# Recognition of a Helical Pseudomonas Protein by an Antibody Fv

A lone tyrosine stands on the helical face of the DUF3077 domain-containing protein from Pseudomonas, amid acidic side chains, amides and small hydrophobic patches. An antibody Fv is modelled against this surface. All structures and binding effects described here, however plausible, are computed rather than measured.

Target: MIKPSPNPPAPESEENTGTPHRPCPIFTIRPDVDSETLLVHAYETLASANVMATELSSILTGPTCNLTLGIQQMIVLAQLSVNRVLDQLDSPQ

Starting Fv: VH: QITLKESGPTLVKPTQTLTLTCTFSGFSLGKGVRSISWIRQPPGKALEWLASISGLDLKVYNPSLKSRLTVTKDTSKNQVVLTMTNMDPVDTATYYCARQGSTYYAYWGQGTLVTVSS VL: DIQMTQSPSSLSTSVGDRVTITCRASQDLSNYLAWYQQKPGKAPKLLIYDADSLASGVASRFSGSGSGTDFTFTISSLQPEDVATYFCQQMVYGPPTFGQGTKLEIK

Structure prediction before any mutation:
């Protein structure tokens, strides 16, 4: 039985014939991991990297420290992007 | 109703290890809920974040304290445990556990004062 | 670590007055700043998140504004129950950091 609704009609049915065209599944279709769970994991991984960048920059000097801070800025941007999507999925508490 | 409560000793001697338990209800860590953090506040001073743990067991530590901290969870008991080694009188503080929301902490335990003295 | 500097460190004013507290961050936080109220012996209570969004159940006399590095918290008309310490918080650059607090008293 194929429910979730709604599937558009496919040119090929999936009953032992050619494959119907389906949107590429992303995180919510995987059997035991949904999109929100994966995004929380990504957020937390970035948060860990963020803290590690702070730790590393505290023991570096000169150009190596500047490079580390630049990497941290990229981590922050990714983390905030993931956070924005998570906020759209949750109600503020 | 979401609640958190800290438990553990209120008096610890210098060099001893502190173990605190955060017991929570109204949510589960294993369902993609972000994290629970341990945060302390020395008397009259600013709050200081110590560690966080997620439902997928990702652990993050304050770099200045990392060698002294361990955070673990017991999902079946809805508990998170903080261990802090080599306690010193400067570690005297109220210790909180809090659930992380987006970029803020909306749910806090009542806190437990831990005094470190001879 | 991101330093969070509040001004003033303490404030004494009258019931009904407008209260303004500022928080300066050492780096750009966009709008990701939270404000808390803490009464003696109690856990912090979230008042404002995302710089200007009022948390659920919080009185409308509380407000926040700002972005980047400069943020302002306002109580439009001070009430006796607002005696507390107020502080800001960020978690854009880990680790999370908190302001040192502003102690608010009634004259």
């Amino acid at each position: 039985m194929i429910k979730p609704s709604p599937n558009p009609p496919a040119p090929e049915s999936e009953e032992n014939t050619g494959t119907p065209h389906r949107p590429c599944p992303i995180f919510t279709i995987r059997p035991d991991v949904d999109s929100e769970t994966l995004l929380v994991h990504a957020y937390e991984t970035l948060a860990s990297a963020n803290v590690m960048a702070t730790e590393l920059s505290s023991i570096l000097t000169g150009p190596t420290c500047n490079l580390t801070l630049g990497i941290q800025q990229m981590i922050v941007l990714a983390q905030l992007s993931v956070n924005r999507v998570l906020d759209q999925l949750d109600s503020p508490q | 109703q979401i609640t958190l409560k800290e438990s553990g000793p209120t008096l610890v001697k210098p060099t001893q290890t502190l173990t605190l338990t955060c017991t929570f209800s109204g949510f589960s860590l294993g369902k993609g809920v972000r994290s629970i953090s341990w945060i302390r506040q020395p008397p009259g001073k600013a709050l200081e974040w110590l560690a966080s743990i997620s439902g997928l067991d990702l652990k993050v530590y304050n770099p200045s304290l990392k060698s002294r901290l361990t955070v673990t969870k017991d999902t079946s008991k809805n508990q998170v445990v903080l261990t802090m080694t080599n306690m010193d009188p400067v570690d005297t503080a109220t210790y909180y556990c809090a659930r992380q929301g987006s970029t803020y902490y909306a749910y806090w335990g009542q806190g437990t004062l831990v005094t470190v003295s001879s | 670590d991101i330093q969070m500097t509040q001004s003033p460190s303490s404030l004494s004013t009258s019931v009904g007055d407008r209260v303004t507290i500022t928080c300066r961050a050492s780096q750009d936080l966009s709008n990701y700043l939270a404000w808390y109220q803490q009464k003696p012996g109690k856990a912090p209570k979230l008042l404002i998140y995302d710089a200007d969004s009022l948390a659920s159940g919080v009185a409308s006399r509380f407000s926040g504004s700002g972005s980047g590095t400069d943020f302002t918290f306002t109580i439009s008309s001070l009430q006796p129950e607002d005696v507390a310490t107020y502080f800001c918080q960020q978690m854009v650059y880990g680790p999370p950091t908190f302001g040192q607090g502003t102690k608010l008293e009634i004259k």

Binder residues carry HC or LC for the heavy or light chain, and unprefixed residues belong to the target. Numbering is sequential along each chain. Each round changes the reference, the best design so far, and is compared with it.

At the outset, HC Q100 hydrogen bonds to the tyrosine, Y43. Salt bridges join HC R34 to D87 and HC K66 to E55, while CDR-L3 lies across N50, T54 and V76.

## 1. HC Q100W/LC G94M

Swapping in HC Q100W/LC G94M is predicted to leave a far weaker binder. In the reference, HC Q100 bonds to Y43, and the LC G94 backbone bonds to N50 and T54. Tryptophan may be too bulky to replace the amide, but the variant has no reliable pose, and neither change can be singled out.

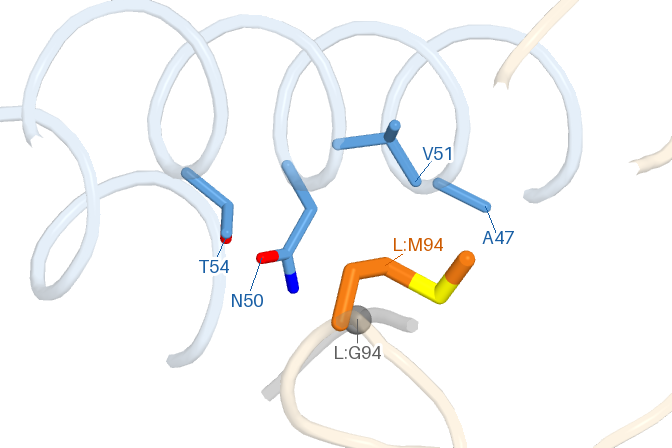
LC G94M, with the old residue in gray, the new in orange, and target A47, N50, V51 and T54 in blue. These views use one predicted model apiece and draw its polar contacts as dashes; the text goes by what most predictions agree on, which may be fewer bonds.

## 2. LC V92N

LC V92N is likely a large setback. The valine rests against V76 while its backbone bonds to N50, whereas the variant cannot be placed with confidence. A polar amide presumably pays for shedding water beside this hydrophobic patch without finding a partner.

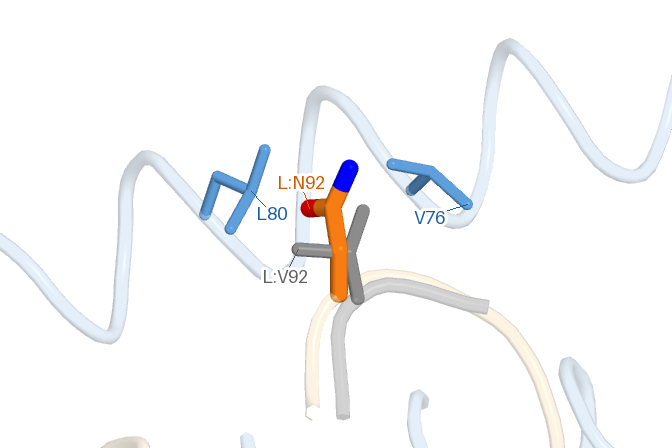
LC V92N laid onto the earlier design's pose, with target V76 and L80.

## 3. HC G55L/V60N

With HC G55L/V60N, predicted affinity improves, and the pair enters the reference. HC N60 gives up valine's contact with V51 but adds a hydrogen bond to S48, a natural partner for an amide. HC L55 only grazes T37, while HC K31 and the HC G32 backbone newly engage E36. Either change could account for the gain.

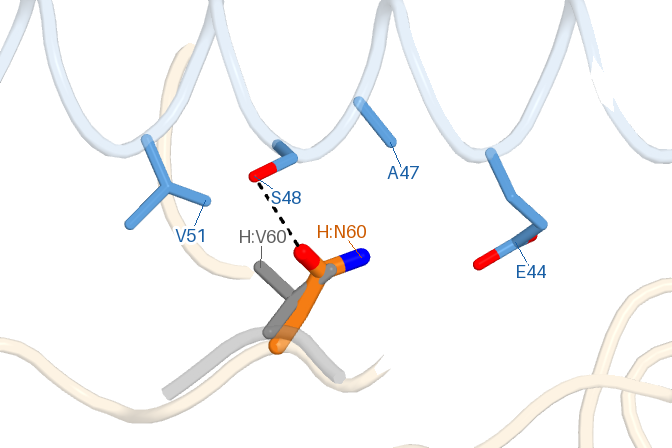
HC V60N with target E44, A47, S48 and V51.

## 4. HC Y104L/LC Y93I

HC Y104L/LC Y93I is computed to be strongly affinity-lowering. In the reference, HC Y104 meets Q93, and LC Y93 covers Q72 and V76 while bonding to Q73. The aliphatic replacements offer neither flat rings nor hydroxyls, though without a dependable pose it is unclear which loss matters.

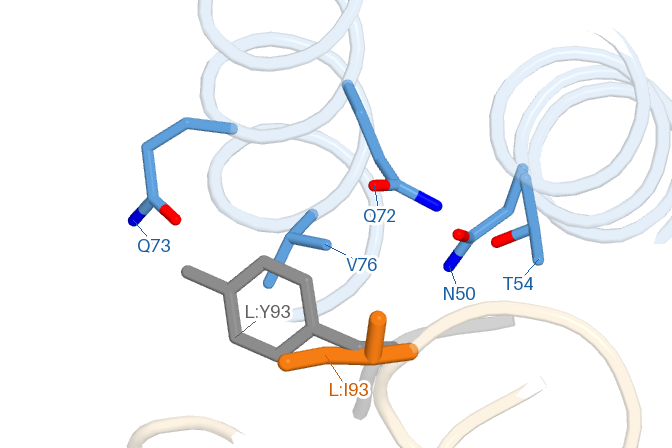
LC Y93I with target N50, T54, Q72, Q73 and V76.

## 5. HC R34Q/S102H

Introduced together, HC R34Q/S102H severely compromise modelled affinity. HC R34 lies against Y43 and L86, bonds to N83 and pairs with D87, and HC S102 also bonds to N83 and D87. No trustworthy pose emerges for the variant. Removing the charge and enlarging the serine could each disrupt this shared network.

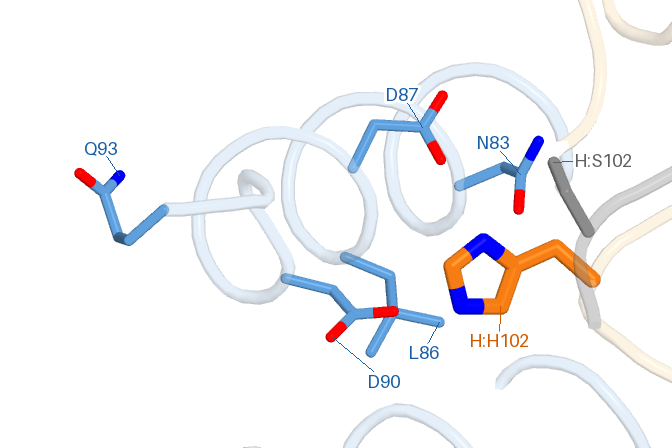
HC S102H with target N83, L86, D87, D90 and Q93.

## 6. HC G101K

HC G101K is a keeper, predicted to bind better, and joins the reference. Glycine makes no lasting contact, whereas lysine reaches along the terminal Q93 and hydrogen bonds to its backbone. The added reach may help, as may the reduced loop flexibility that comes with replacing glycine.

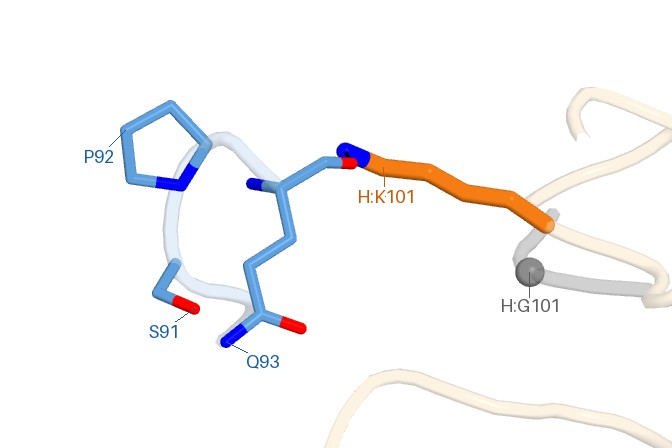
HC G101K with target S91, P92 and Q93.

## 7. HC S54Y/LC S30F

Swapping in HC S54Y/LC S30F is expected to make a stronger binder, and both changes are carried forward. HC Y54 spans Y43, E44 and A47, where serine meets only E44. LC F30 brings an idle position onto L77 and L80. Nearby, HC L55 gains V40 and a backbone bond to E44, although some contacts lapse, including the bond from HC N60 to S48. Both rings plausibly bury more nonpolar surface, but their contributions cannot be separated.

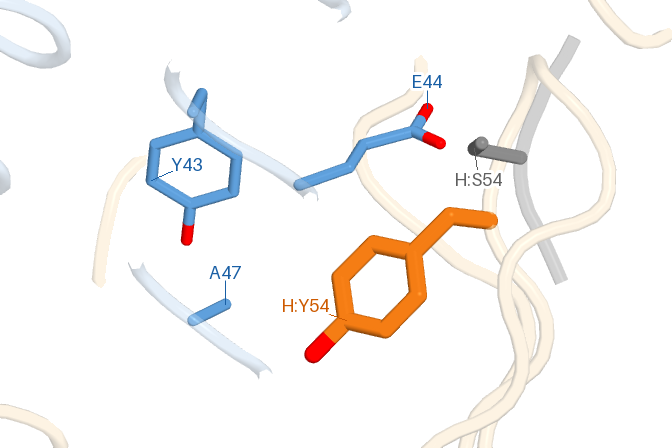
HC S54Y with target Y43, E44 and A47.

## 8. HC L56M/K101L

HC L56M/K101L is likely a wash, so the reference stands. Methionine keeps leucine's hold on V40 and E44, trading H41 for T37. HC L101 lets go of Q93, which suggests that the lysine's contact is dispensable, unless the methionine compensates.

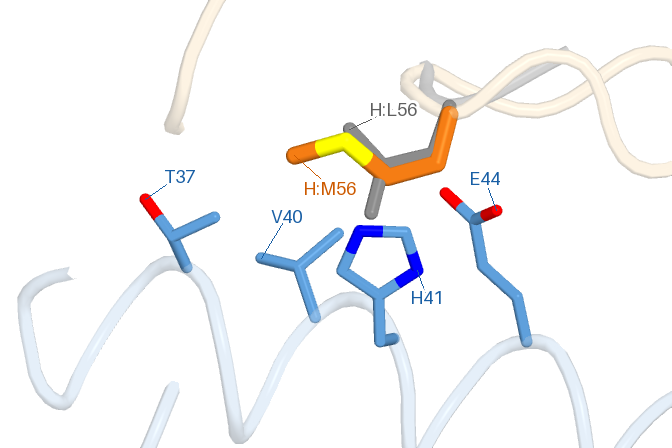
HC L56M with target T37, V40, H41 and E44.

## 9. HC T103V

With HC T103V, predicted affinity is retained, and the change is not adopted. Threonine and the similarly shaped valine both merely brush N83, so the hydroxyl appears to contribute little.

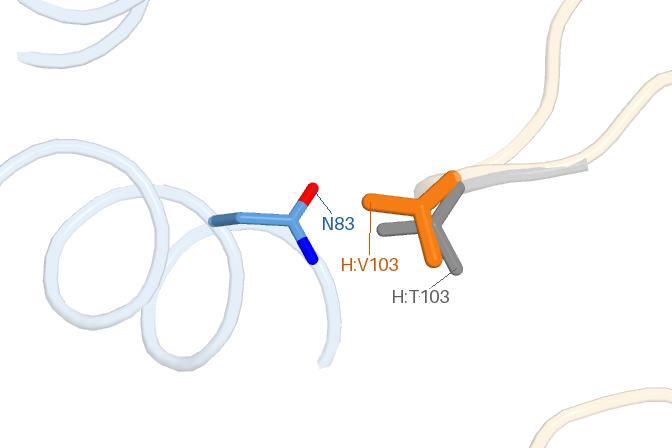
HC T103V with target N83.

## 10. HC K31E/N60Q

HC K31E/N60Q is modelled as affinity-lowering. HC K31 forms a salt bridge with D34, leans on E36 and bonds to T37. Glutamate loses all of this, probably repelled by the acidic patch. HC Q60 keeps the bond to the A47 backbone, but both it and HC P63 lose V51, so the cost may be shared.

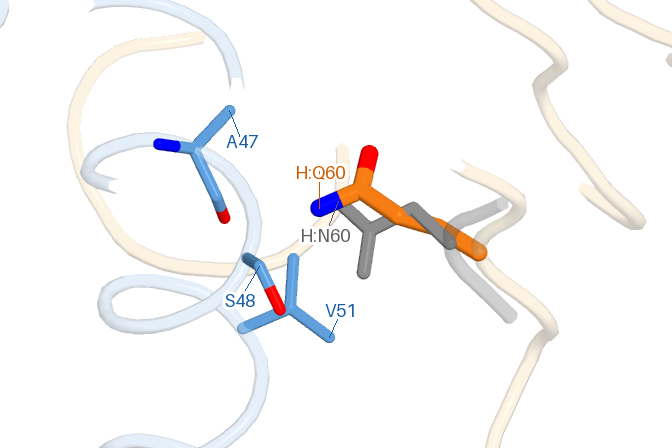
HC N60Q with target A47, S48 and V51.

## 11. HC R34N/L55K

Introduced into the binder, HC R34N/L55K gives a far lower predicted affinity. By now HC R34 pairs with both D87 and D90 and contacts Y43, N83 and L86. The short, neutral asparagine holds none of them. HC K55 loses leucine's contact with V40 and only skims E44, while HC Y54 parts from Y43 and A47. Losing the arginine is a plausible main cause, though it is not tested alone.

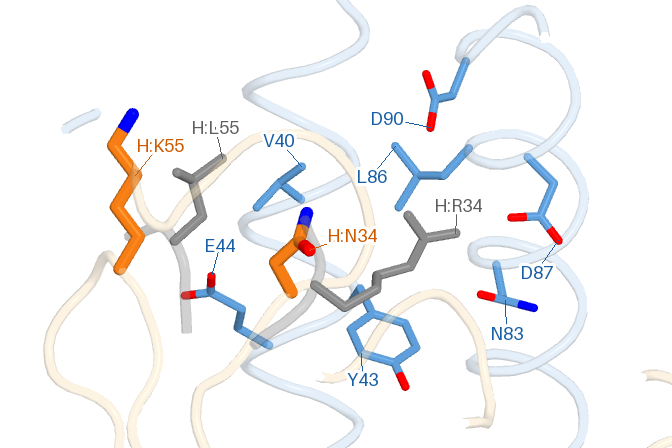
HC R34N/L55K with target V40, Y43, E44, N83, L86, D87 and D90.

## 12. HC N60F/LC Y93T

HC N60F/LC Y93T is one to drop, with far worse computed binding. Phenylalanine covers A47, S48 and V51 but cannot bond to the A47 backbone, and the smaller LC T93 keeps Q72 while losing V76. Neighbours suffer too: HC Y54 leaves A47 and HC L55 leaves V40, suggesting a wider disturbance of the fit.

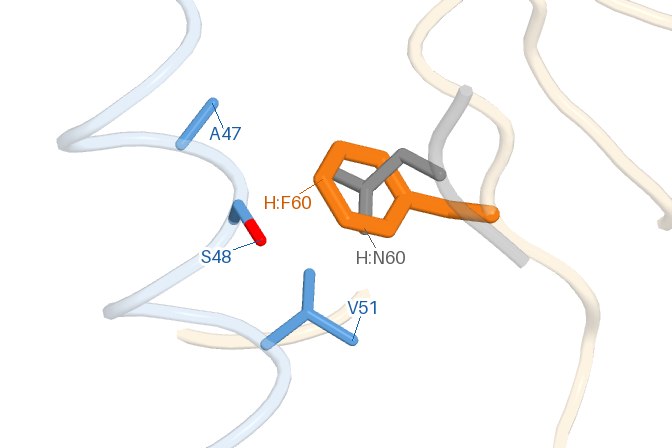
HC N60F with target A47, S48 and V51.

## 13. LC V92Y

Swapping in LC V92Y is predicted to weaken binding greatly. Locally, tyrosine keeps the backbone bond to N50 and adds contact with V76 and L80. Elsewhere, HC N60 loses its bond to A47, HC S102 loses its bond to D87, and HC P63 leaves V51. The ring may gain its place by shifting the heavy chain out of register.

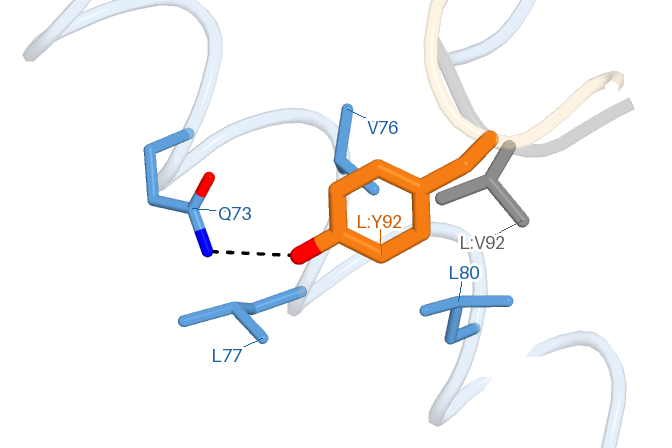
LC V92Y with target Q73, V76, L77 and L80.

## 14. LC Y32L/G94Q

LC Y32L/G94Q is likely a major setback. Leucine still meets L80, and glutamine keeps the backbone bond to N50, adds one to T54 and lies against N50 and V51. Meanwhile HC P63 loses V51 and LC P95 loses T54. These modest exchanges do not explain so large a decline.

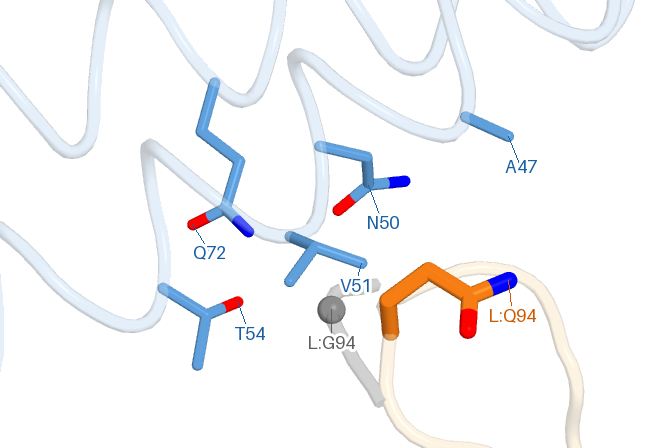
LC G94Q with target A47, N50, V51, T54 and Q72.

## 15. HC K31H/L58K

With HC K31H/L58K, modelled affinity holds level, and the reference is unchanged. Histidine replaces lysine's links to D34 and T37 with a hydrogen bond to E36. HC K58 stays on E44 but releases S48, which HC N60 takes up. The gains and losses seem to cancel.

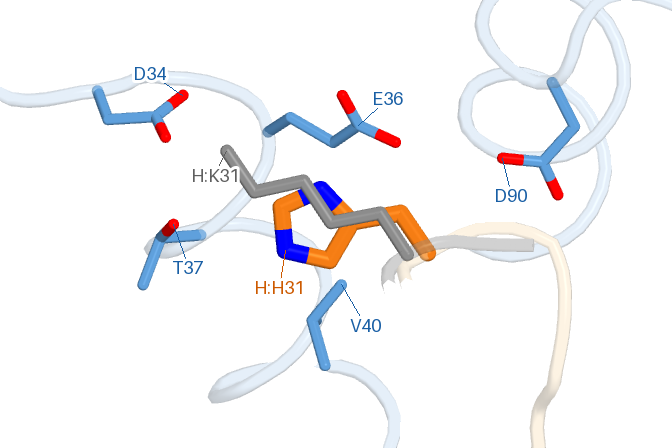
HC K31H with target D34, E36, T37, V40 and D90.

## 16. HC K31H

HC K31H alone is computed to be affinity-preserving, and is not carried forward. Histidine simply rests on E36, without the D34 salt bridge or the T37 bond. Those interactions appear to be worth little, perhaps because water competes for them.

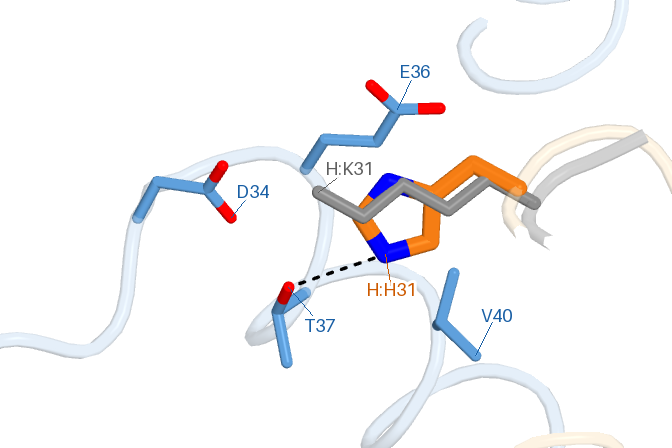
HC K31H with target D34, E36, T37 and V40.

## 17. LC G94F

Introduced alone, LC G94F conserves predicted affinity, and the reference stays. The backbone bonds to T54 as well as N50, and the ring spreads over N50, V51 and T54. Lost heavy-chain contacts with A47 and V40 may offset this. Since the position can accept bulk, suspicion in rounds 1 and 14 shifts toward HC Q100W and LC Y32L, although methionine and glutamine need not behave like phenylalanine.

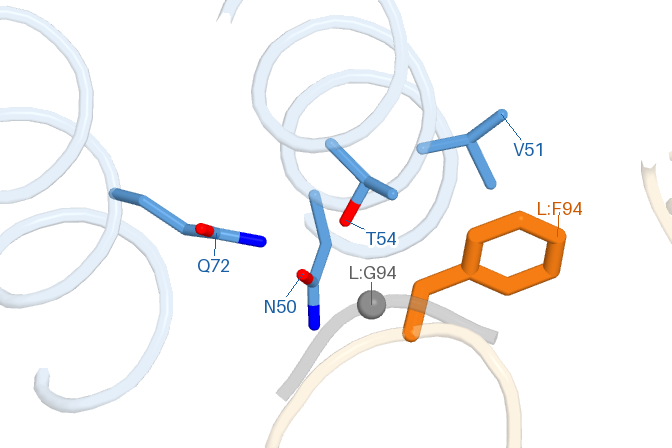
LC G94F with target N50, V51, T54 and Q72.

## The resulting Fv

The best design is the reference from round 7, carrying HC S54Y/G55L/V60N/G101K and LC S30F. It is predicted to bind far better than the start, with a confidently modelled interface.

Final Fv: VH: QITLKESGPTLVKPTQTLTLTCTFSGFSLGKGVRSISWIRQPPGKALEWLASIYLLDLKNYNPSLKSRLTVTKDTSKNQVVLTMTNMDPVDTATYYCARQKSTYYAYWGQGTLVTVSS VL: DIQMTQSPSSLSTSVGDRVTITCRASQDLFNYLAWYQQKPGKAPKLLIYDADSLASGVASRFSGSGSGTDFTFTISSLQPEDVATYFCQQMVYGPPTFGQGTKLEIK

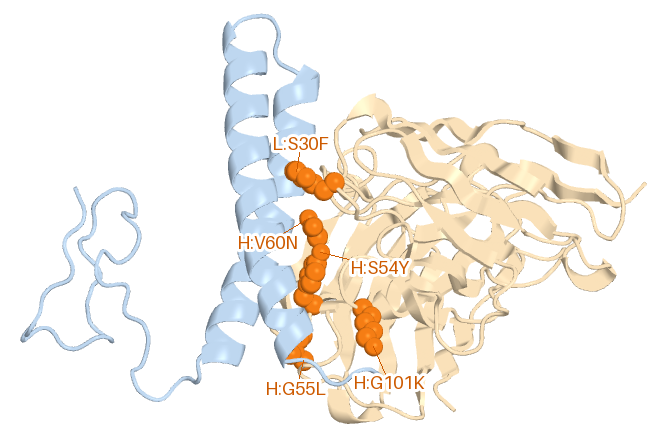
The final complex, with the target in pale blue, the binder in pale orange, and side chains that differ from the start as orange spheres.

## What the target asks of a binder

The predictions favor a long, positive side chain at HC 34, reaching D87 and D90 while lying against Y43 and L86. Hydrogen bonds from a small HC S102 to N83 and D87, and from HC Q100 to Y43, complete this polar region. Along V40 to V51, they favor an aromatic at HC 54, leucine at HC 55 and a short amide at HC 60. The hydrophobic strip of V76, L77 and L80 suits rings at LC 30, 32 and 93, with the CDR-L3 backbone bonded to N50. Most of these preferences rest on paired changes. Single changes directly support a compact valine at LC 92 and lysine over glycine at HC 101.

HC 31, 56, 58, 101 and 103 and LC 94 allow some latitude. The predictions disfavor asparagine or tyrosine at LC 92, along with variants that shorten and neutralize HC R34, strip the light chain's contacting tyrosines, or set an acid opposite D34 and E36. Added local contact brings no expected benefit when it loosens the rest of the interface.